A tryptophan on a surface loop, with a glutamate and a histidine next in the chain, marks this site on the manganese superoxide dismutase of Acinetobacter baylyi.

Target sequence: EFKQAPLPYATNALQPAIDQQTMEIHYGKHHKAYVDNLNAQIKTYPELDKTDLIQLQKQISKYNTAVRNNGGGHFNHTFFWESLAATNKTGQPSPALVKQITQDFGSLDAFKQKFNEAASGRFGSGWAWLIVTPNGKLAVTSTPNQDNPLMDLSETKGTPLLGLDVWEHAYYLKYQNRRADYIKAFWSVVNWNKVNERYNEAIKK

Starting minibinder, 84 residues: QRRRKMNTEEVIEAVLEAAKKIVEKDPDIELYEIKDLMQENLLEYQDALKLTDKEFDRLVRRLVKEYLKRNGLPESKADEMQPE

This is the structural model for those sequences.
């Protein structure tokens, strides 16, 4: 069955960008519910008991909407916690990553602007992503609800490097309807060490 | 269970009834949490109702407004929840 990994840091570690109470609820209630609901689907799909979570995303079209939503939710939130770090532990984008960002977007600032536009412009709840596409180029995309770019049903597929949750439960307690302020603060807690690691793994083909 | 396909109005009622039960167990729950829970519940019906992403988002907004109305709260709070 699927397990909820511990947070990599204390629930107050991402302040002031993400408040402690949001972290306690987001991890302790929302992510936990996705895991519990995904495990409840093992009765319907016994093979899920031994299925790798990343492989599940790539085959998600074989399953019902409960598996899609809760399997996506579990993957997305696990990925999200690892995408973040306290401001003194974020590191910086590696020279290799900066080079690729510059080639594909023009500059680091241009990339961040495109990412902000994807996150703020997501109509309704969902996620914004930095991905590596199959041709090795970087792209920015967004997905609705708990979909993600690994899913075989996704319109824009790729290997995610960075994800940002723009569901109301991710930001509303501190920011209310000011999603743009949440997105701006997010950049101070991006775990660039993890993003660099993901990029290096993604290009090893 | 064996059920005929529900129409949109039947789904709205089912989602609101489920939300009512959750609020009865947690009366201090915040409006944004209720919206997220109703949205999660509605998602289970998206394929059956053949909703586009935009139609889905409009139904979520409608659910929040109906929830507010049934609980004697200003429906304008649904609009205030939308990102600026």
């Amino acid at each position: 069955e699927f397990k909820q990994a511990p947070l990599p840091y204390a629930t107050n570690a991402l302040q002031p960008a993400i408040d402690q109470q949001t972290m306690e609820i987001h991890y302790g209630k929302h992510h936990k519910a996705y895991v519990d609901n995904l495990n409840a689907q093992i009765k319907t799909y016994p093979e899920l008991d031994k299925t790798d979570l990343i492989q599940l995303q790539k085959q998600i079209s074989k399953y019902n909407t409960a598996v899609r939503n809760n399997g996506g939710g579990h993957f997305n939130h696990t990925f999200f916690w690892e995408s973040l770090a306290a401001t003194n532990k974020t590191g910086q984008p590696s020279p290799a990553l900066v080079k690729q960002i510059t080639q594909d977007f023009g500059s680091l600032d241009a990339f961040k602007q495109k990412f902000n536009e994807a996150a703020s412009g997501r109509f309704g709840s969902g996620w914004a992503w930095l991905i590596v596409t199959p041709n090795g180029k970087l792209a920015v995309t967004s997905t609705p609800n708990q979909d993600n770019p690994l899913m075989d049903l996704s319109e824009t597929k790729g290997t995610p490097l960075l994800g940002l949750d723009v569901w109301e439960h991710a930001y509303y307690l501190k920011y209310q309807n000011r999603r743009a302020d949440y997105i701006k603060a997010f950049w101070s807690v991006v775990n660039w060490n993890k993003v660099n690691e993901r990029y290096n793994e993604a290009i090893k083909k | 269970q064996r059920r005929r396909k529900m129409n949109t109005e039947e789904v709205i009622e089912a989602v609101l009834e489920a939300a009512k039960k959750i609020v009865e167990k947690d009366p201090d729950i915040e409006l944004y949490e209720i919206k997220d829970l109703m949205q999660e519940n509605l998602l289970e019906y998206q394929d059956a109702l053949k909703l586009t992403d935009k139609e889905f988002d409009r139904l979520v907004r409608r659910l929040v407004k109906e929830y507010l109305k049934r609980n004697g709260l200003p429906e304008s709070k649904a609009d205030e929840m939308q990102p600026e």

The tryptophan is the target's W167, and binder helix 2 lies against it through D36, Q39 and E40. Helix 3 reaches target F123 and P144, while the binder's C-terminal end meets target Y172, N177 and R179. All structures and binding outcomes here are computational estimates, and none has been measured.

## Round 1: D57S and R61W

Together, D57S and R61W in helix 3 are expected to enhance affinity. Like the aspartate, S57 rests against target F123, but it adds a hydrogen bond to that residue's backbone. Position 61 stays peripheral, brushing target E168 instead of F123. Elsewhere, binder D53 gains a salt bridge to target R122. The credit cannot be divided, and both mutations enter the current lead.

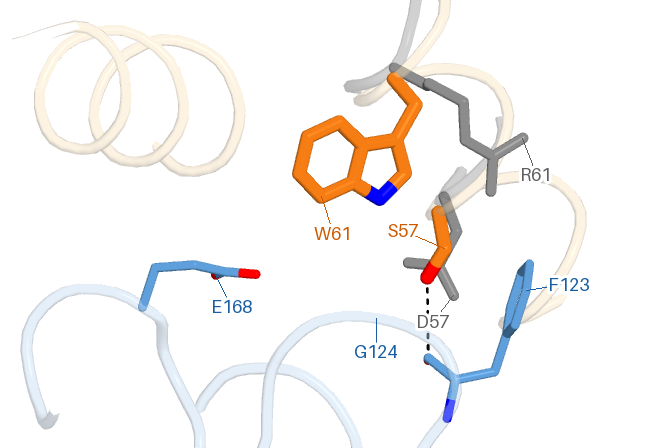
D57S and R61W near target F123, G124 and E168, with old side chains gray, new ones orange and target residues blue. Each close-up shows one of several predicted models, with close polar atoms joined by dashes; the discussion ignores those that don't recur across predictions.

## Round 2: Q39H and S57Y

Pairing Q39H with S57Y leaves predicted affinity about the same, so neither is kept. In helix 2, Q39 hydrogen-bonds to target S125 and N145; histidine keeps the N145 bond and lies against S125 and W167. Y57 gives up serine's bond to the target backbone, covering F123 and G124 and bonding to E168 instead.

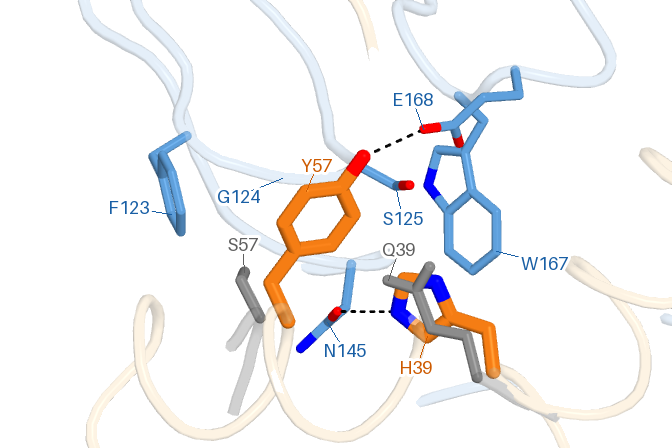
Q39H and S57Y with target F123, S125, N145, W167 and E168.

## Round 3: S57Y

Alone, S57Y is expected to reduce affinity and is dropped. Tyrosine makes the same exchange of contacts as before, and binder D53 loses its salt bridge to target R122. The bulky ring may fit this loop less well than serine. Comparison with round 2 suggests that Q39H offsets the cost.

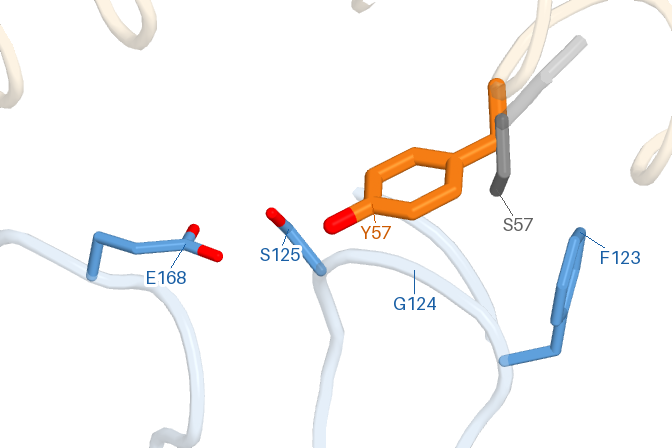
S57Y beside target F123, G124, S125 and E168.

## Round 4: F56Q

F56Q, in helix 3, is expected to enhance affinity slightly and joins the current lead. Phenylalanine only grazes target N145, whereas glutamine hydrogen-bonds to it. One amide is plausibly a better partner for another than a nonpolar ring is. Binder S57 now bonds to the backbone of target G124.

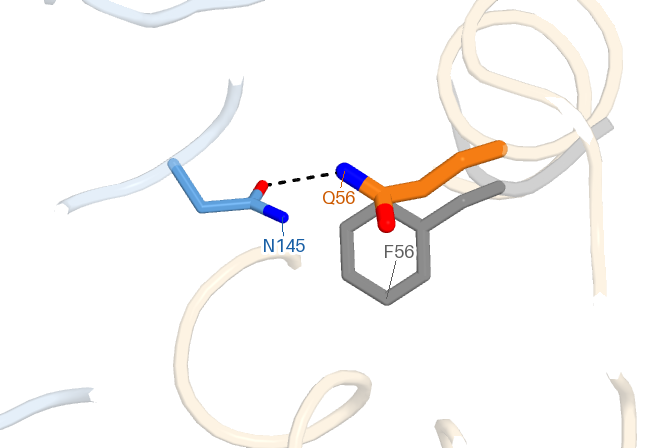
F56Q next to target N145.

## Round 5: L43H and M81V

Reduced affinity is expected from L43H with M81V, and the current lead stands. In helix 2, H43 keeps leucine's contacts with target N69 and N145, reaches R68 and adds a hydrogen bond to N145. In helix 4, the shorter valine scarcely reaches target Y172, where methionine sat. That loss may outweigh the new bond, though either mutation could be responsible.

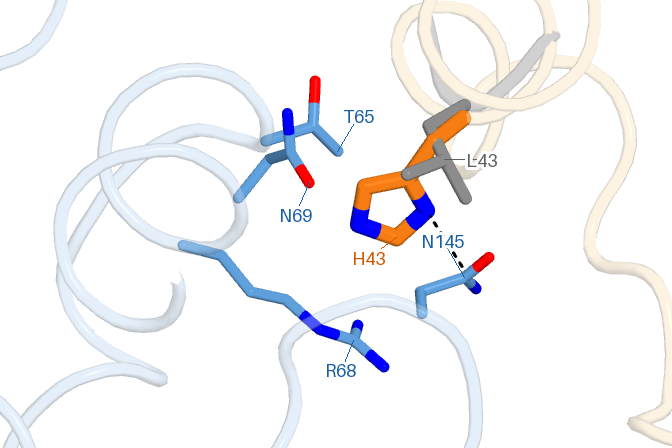
L43H among target T65, R68, N69 and N145.

## Round 6: D26E, E44L and S57Y

The combination of D26E, E44L and S57Y is expected to reduce affinity slightly and is set aside. Binder loop position 26 retains its salt bridge to target K29, and position 44 in helix 2 still just skims target T65. Y57 replaces serine's hydrogen bond with packing against target F123 and G124. Given round 3, tyrosine is a likely cause.

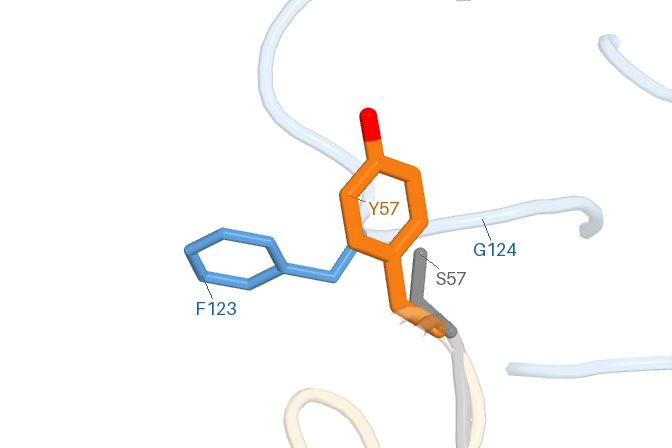
S57Y against target F123 and G124.

## Round 7: E30Y and D36I

With E30Y and D36I, predicted affinity falls, so neither carries forward. Y30, in a binder loop, makes fuller contact with target L173. I36 nestles among target H30, W167, E168 and H169, removing a negative charge close to E168 but also aspartate's hydrogen bonds to the H169 side chain and backbone. Those bonds may be worth more than relief from repulsion.

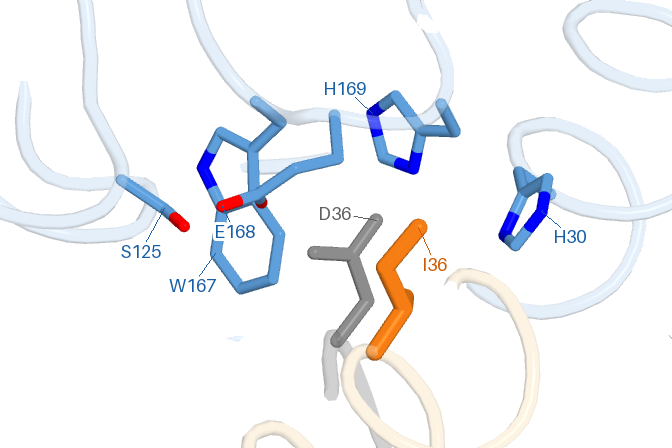
D36I with target H30, W167, E168 and H169.

## Round 8: Y32L and E84H

Y32L plus E84H is expected to reduce affinity, leaving the current lead unchanged. In helix 2, leucine touches the same target residues as tyrosine: E168, H169, Y172 and L173. The binder's terminal H84 still bonds to target N177, though no longer backbone to backbone. Binder Q39 also loses its bond to target N145, so the pair may shift how helix 2 sits.

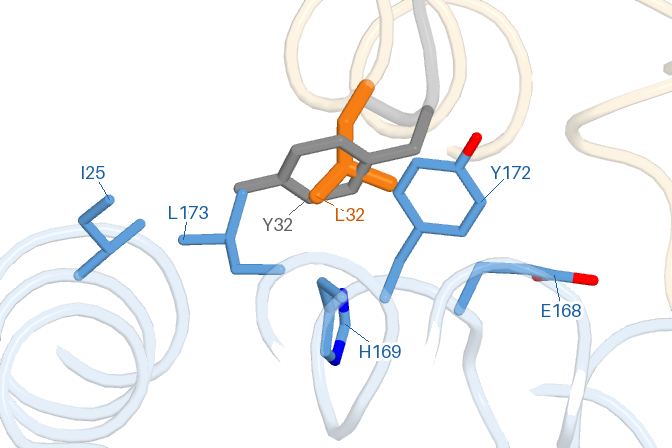
Y32L near target E168, H169, Y172 and L173.

## Round 9: Q39H, A48D and S57Y

Little change in affinity is expected from Q39H, A48D and S57Y, and none is retained. H39 preserves the bond to target N145, Y57 again trades a hydrogen bond for packing, and position 48 in helix 2 makes no lasting target contact either way. As in round 2, histidine and tyrosine may cancel out.

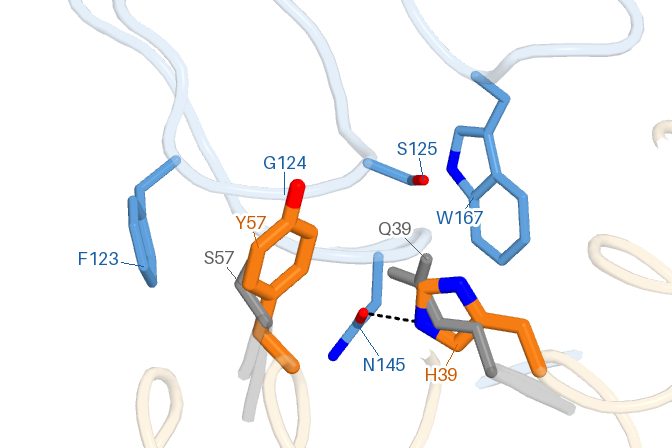
Q39H and S57Y beside target F123, G124, N145 and W167.

## Round 10: L43Q, L68K and E84Q

L43Q, L68K and E84Q are expected to reduce affinity sharply and are discarded. Q43 keeps leucine's contacts and adds a hydrogen bond to target N69, Q84 preserves the backbone bond to target N177, and position 68 has no stable target contact before or after. These contacts do not explain the drop. Lysine might disturb helix 3 within the binder, but that is conjecture.

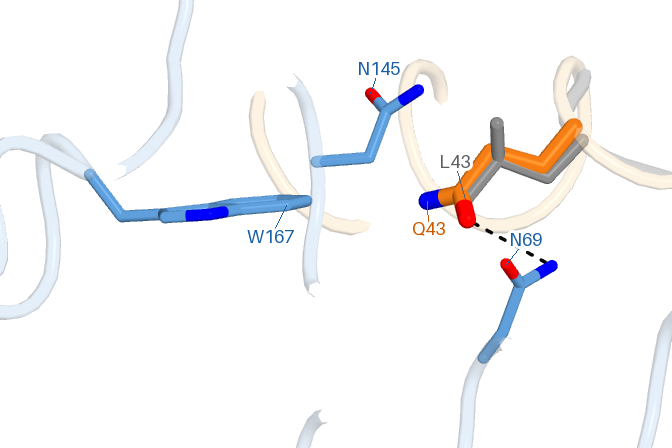
L43Q with target N69, N145 and W167.

## Round 11: Q39M, L43T and W61Y

Combining Q39M, L43T and W61Y is expected to reduce affinity, so the current lead stays. M39 still touches target W167 but loses glutamine's bonds to S125 and N145. T43 contacts target N69 but no longer N145, and binder Q56 loses its N145 bond too. Y61 gains packing with target F123 and a bond to E168, apparently too little to compensate.

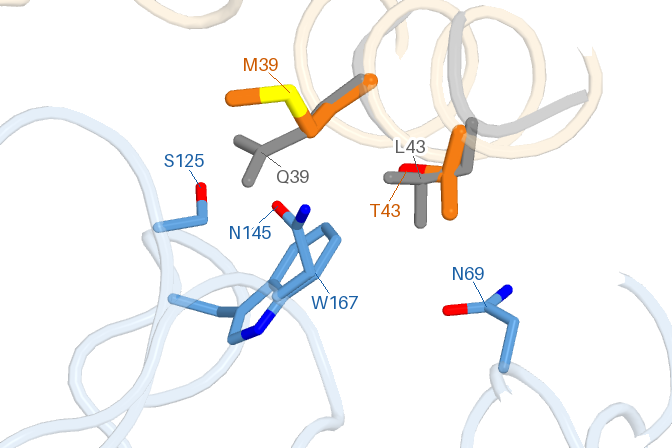
Q39M and L43T near target N69, S125, N145 and W167.

## Round 12: D47H and D53M

For D47H with D53M, a large reduction in affinity is expected, and both are dropped. Position 47 in helix 2 loses only a glancing contact with target T65. M53 stays against target P144 but, being uncharged, cannot form the salt bridge to R122. Losing it probably contributes, although round 9 loses the same bridge with little net effect.

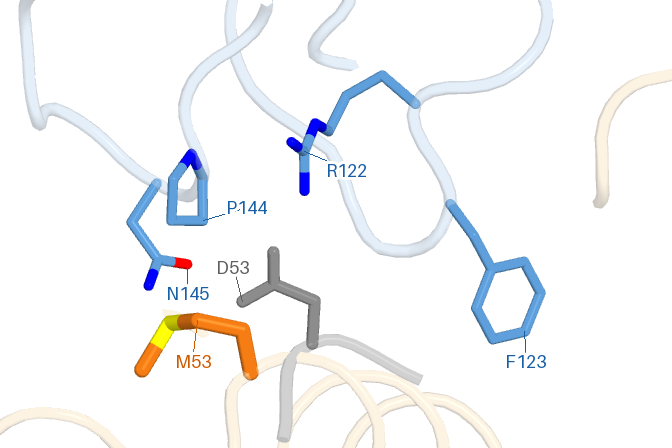
D53M beside target R122, F123, P144 and N145.

## Round 13: Q39M and E80K

Q39M and E80K together are expected to reduce affinity and are not kept. The charge reversal in helix 4 preserves a bond from the binder's backbone to target N177. Methionine again forfeits the bonds to target S125 and N145, which suggests that position 39 needs a polar group, though Q39M is never tested alone.

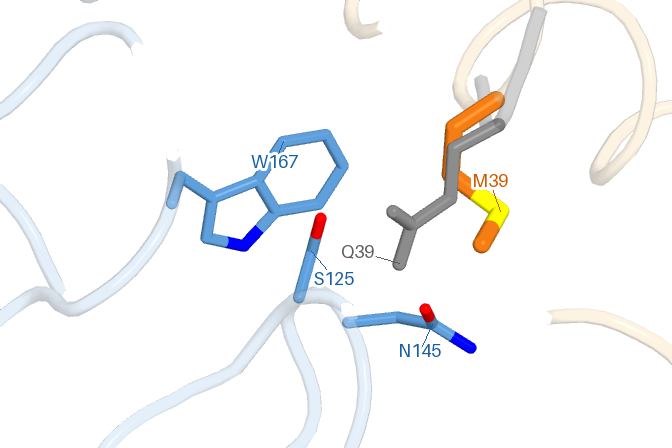
Q39M with target S125, N145 and W167.

## Round 14: D26E, Q39H and E44L

D26E, Q39H and E44L are expected to enhance affinity, and all three are kept. H39 lies against target S125 and W167 while maintaining the N145 bond. L44 meets target A66 and bonds through its own backbone to T65, which glutamate only skimmed. Position 26 loses its salt bridge to target K29. Rounds 2 and 3 hint that histidine helps, but its share here is not isolated.

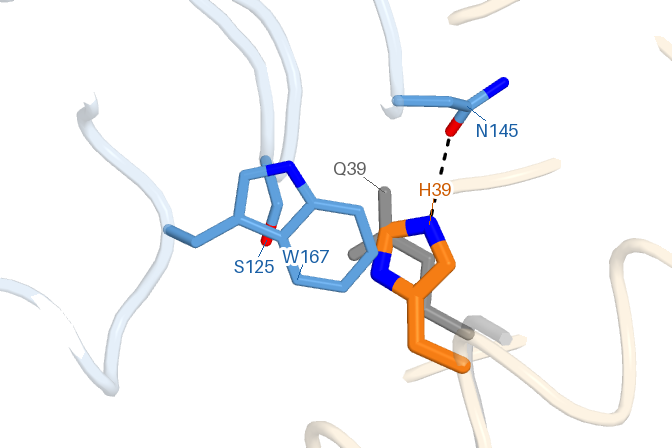
Q39H among target S125, N145 and W167.

## What the target wants

The best design comes from round 14. It carries D26E, Q39H, E44L, F56Q, D57S and R61W, which together are expected to enhance affinity greatly over the start, and its interface is predicted with confidence.

Final sequence: QRRRKMNTEEVIEAVLEAAKKIVEKEPDIELYEIKDLMHENLLLYQDALKLTDKEQSRLVWRLVKEYLKRNGLPESKADEMQPE

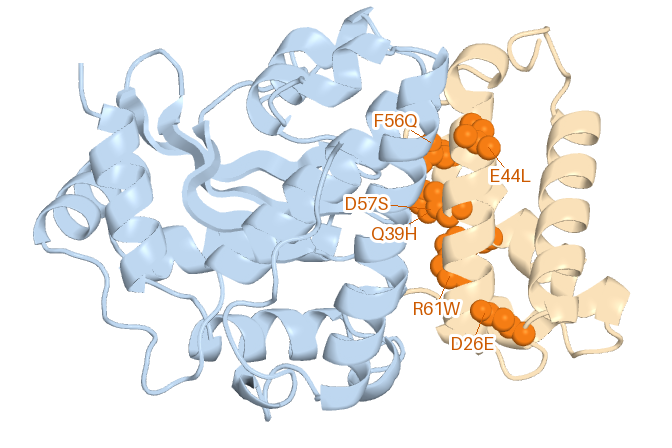
The final complex, with the target pale blue, the binder pale orange and side chains that differ from the start as orange spheres.

The predictions favor a binder whose helix 2 combines packing around target W167 with hydrogen bonds: D36 to target H169, H39 to target N145 and E40 to target Y34. On helix 3 they favor an amide at 56, serine over tyrosine at 57, and an acidic residue at 53 facing target R122. Aromatic Y32, nonpolar L43 and the long side chain of M81 supply further packing from the binder.

The predictions argue against nonpolar replacements at binder positions 36, 39 and 53, polar ones at 43, and smaller side chains at 32 and 81, though each of these warnings rests on combined mutations. Added contacts alone do not ensure higher predicted affinity, so weigh each against the interactions it displaces.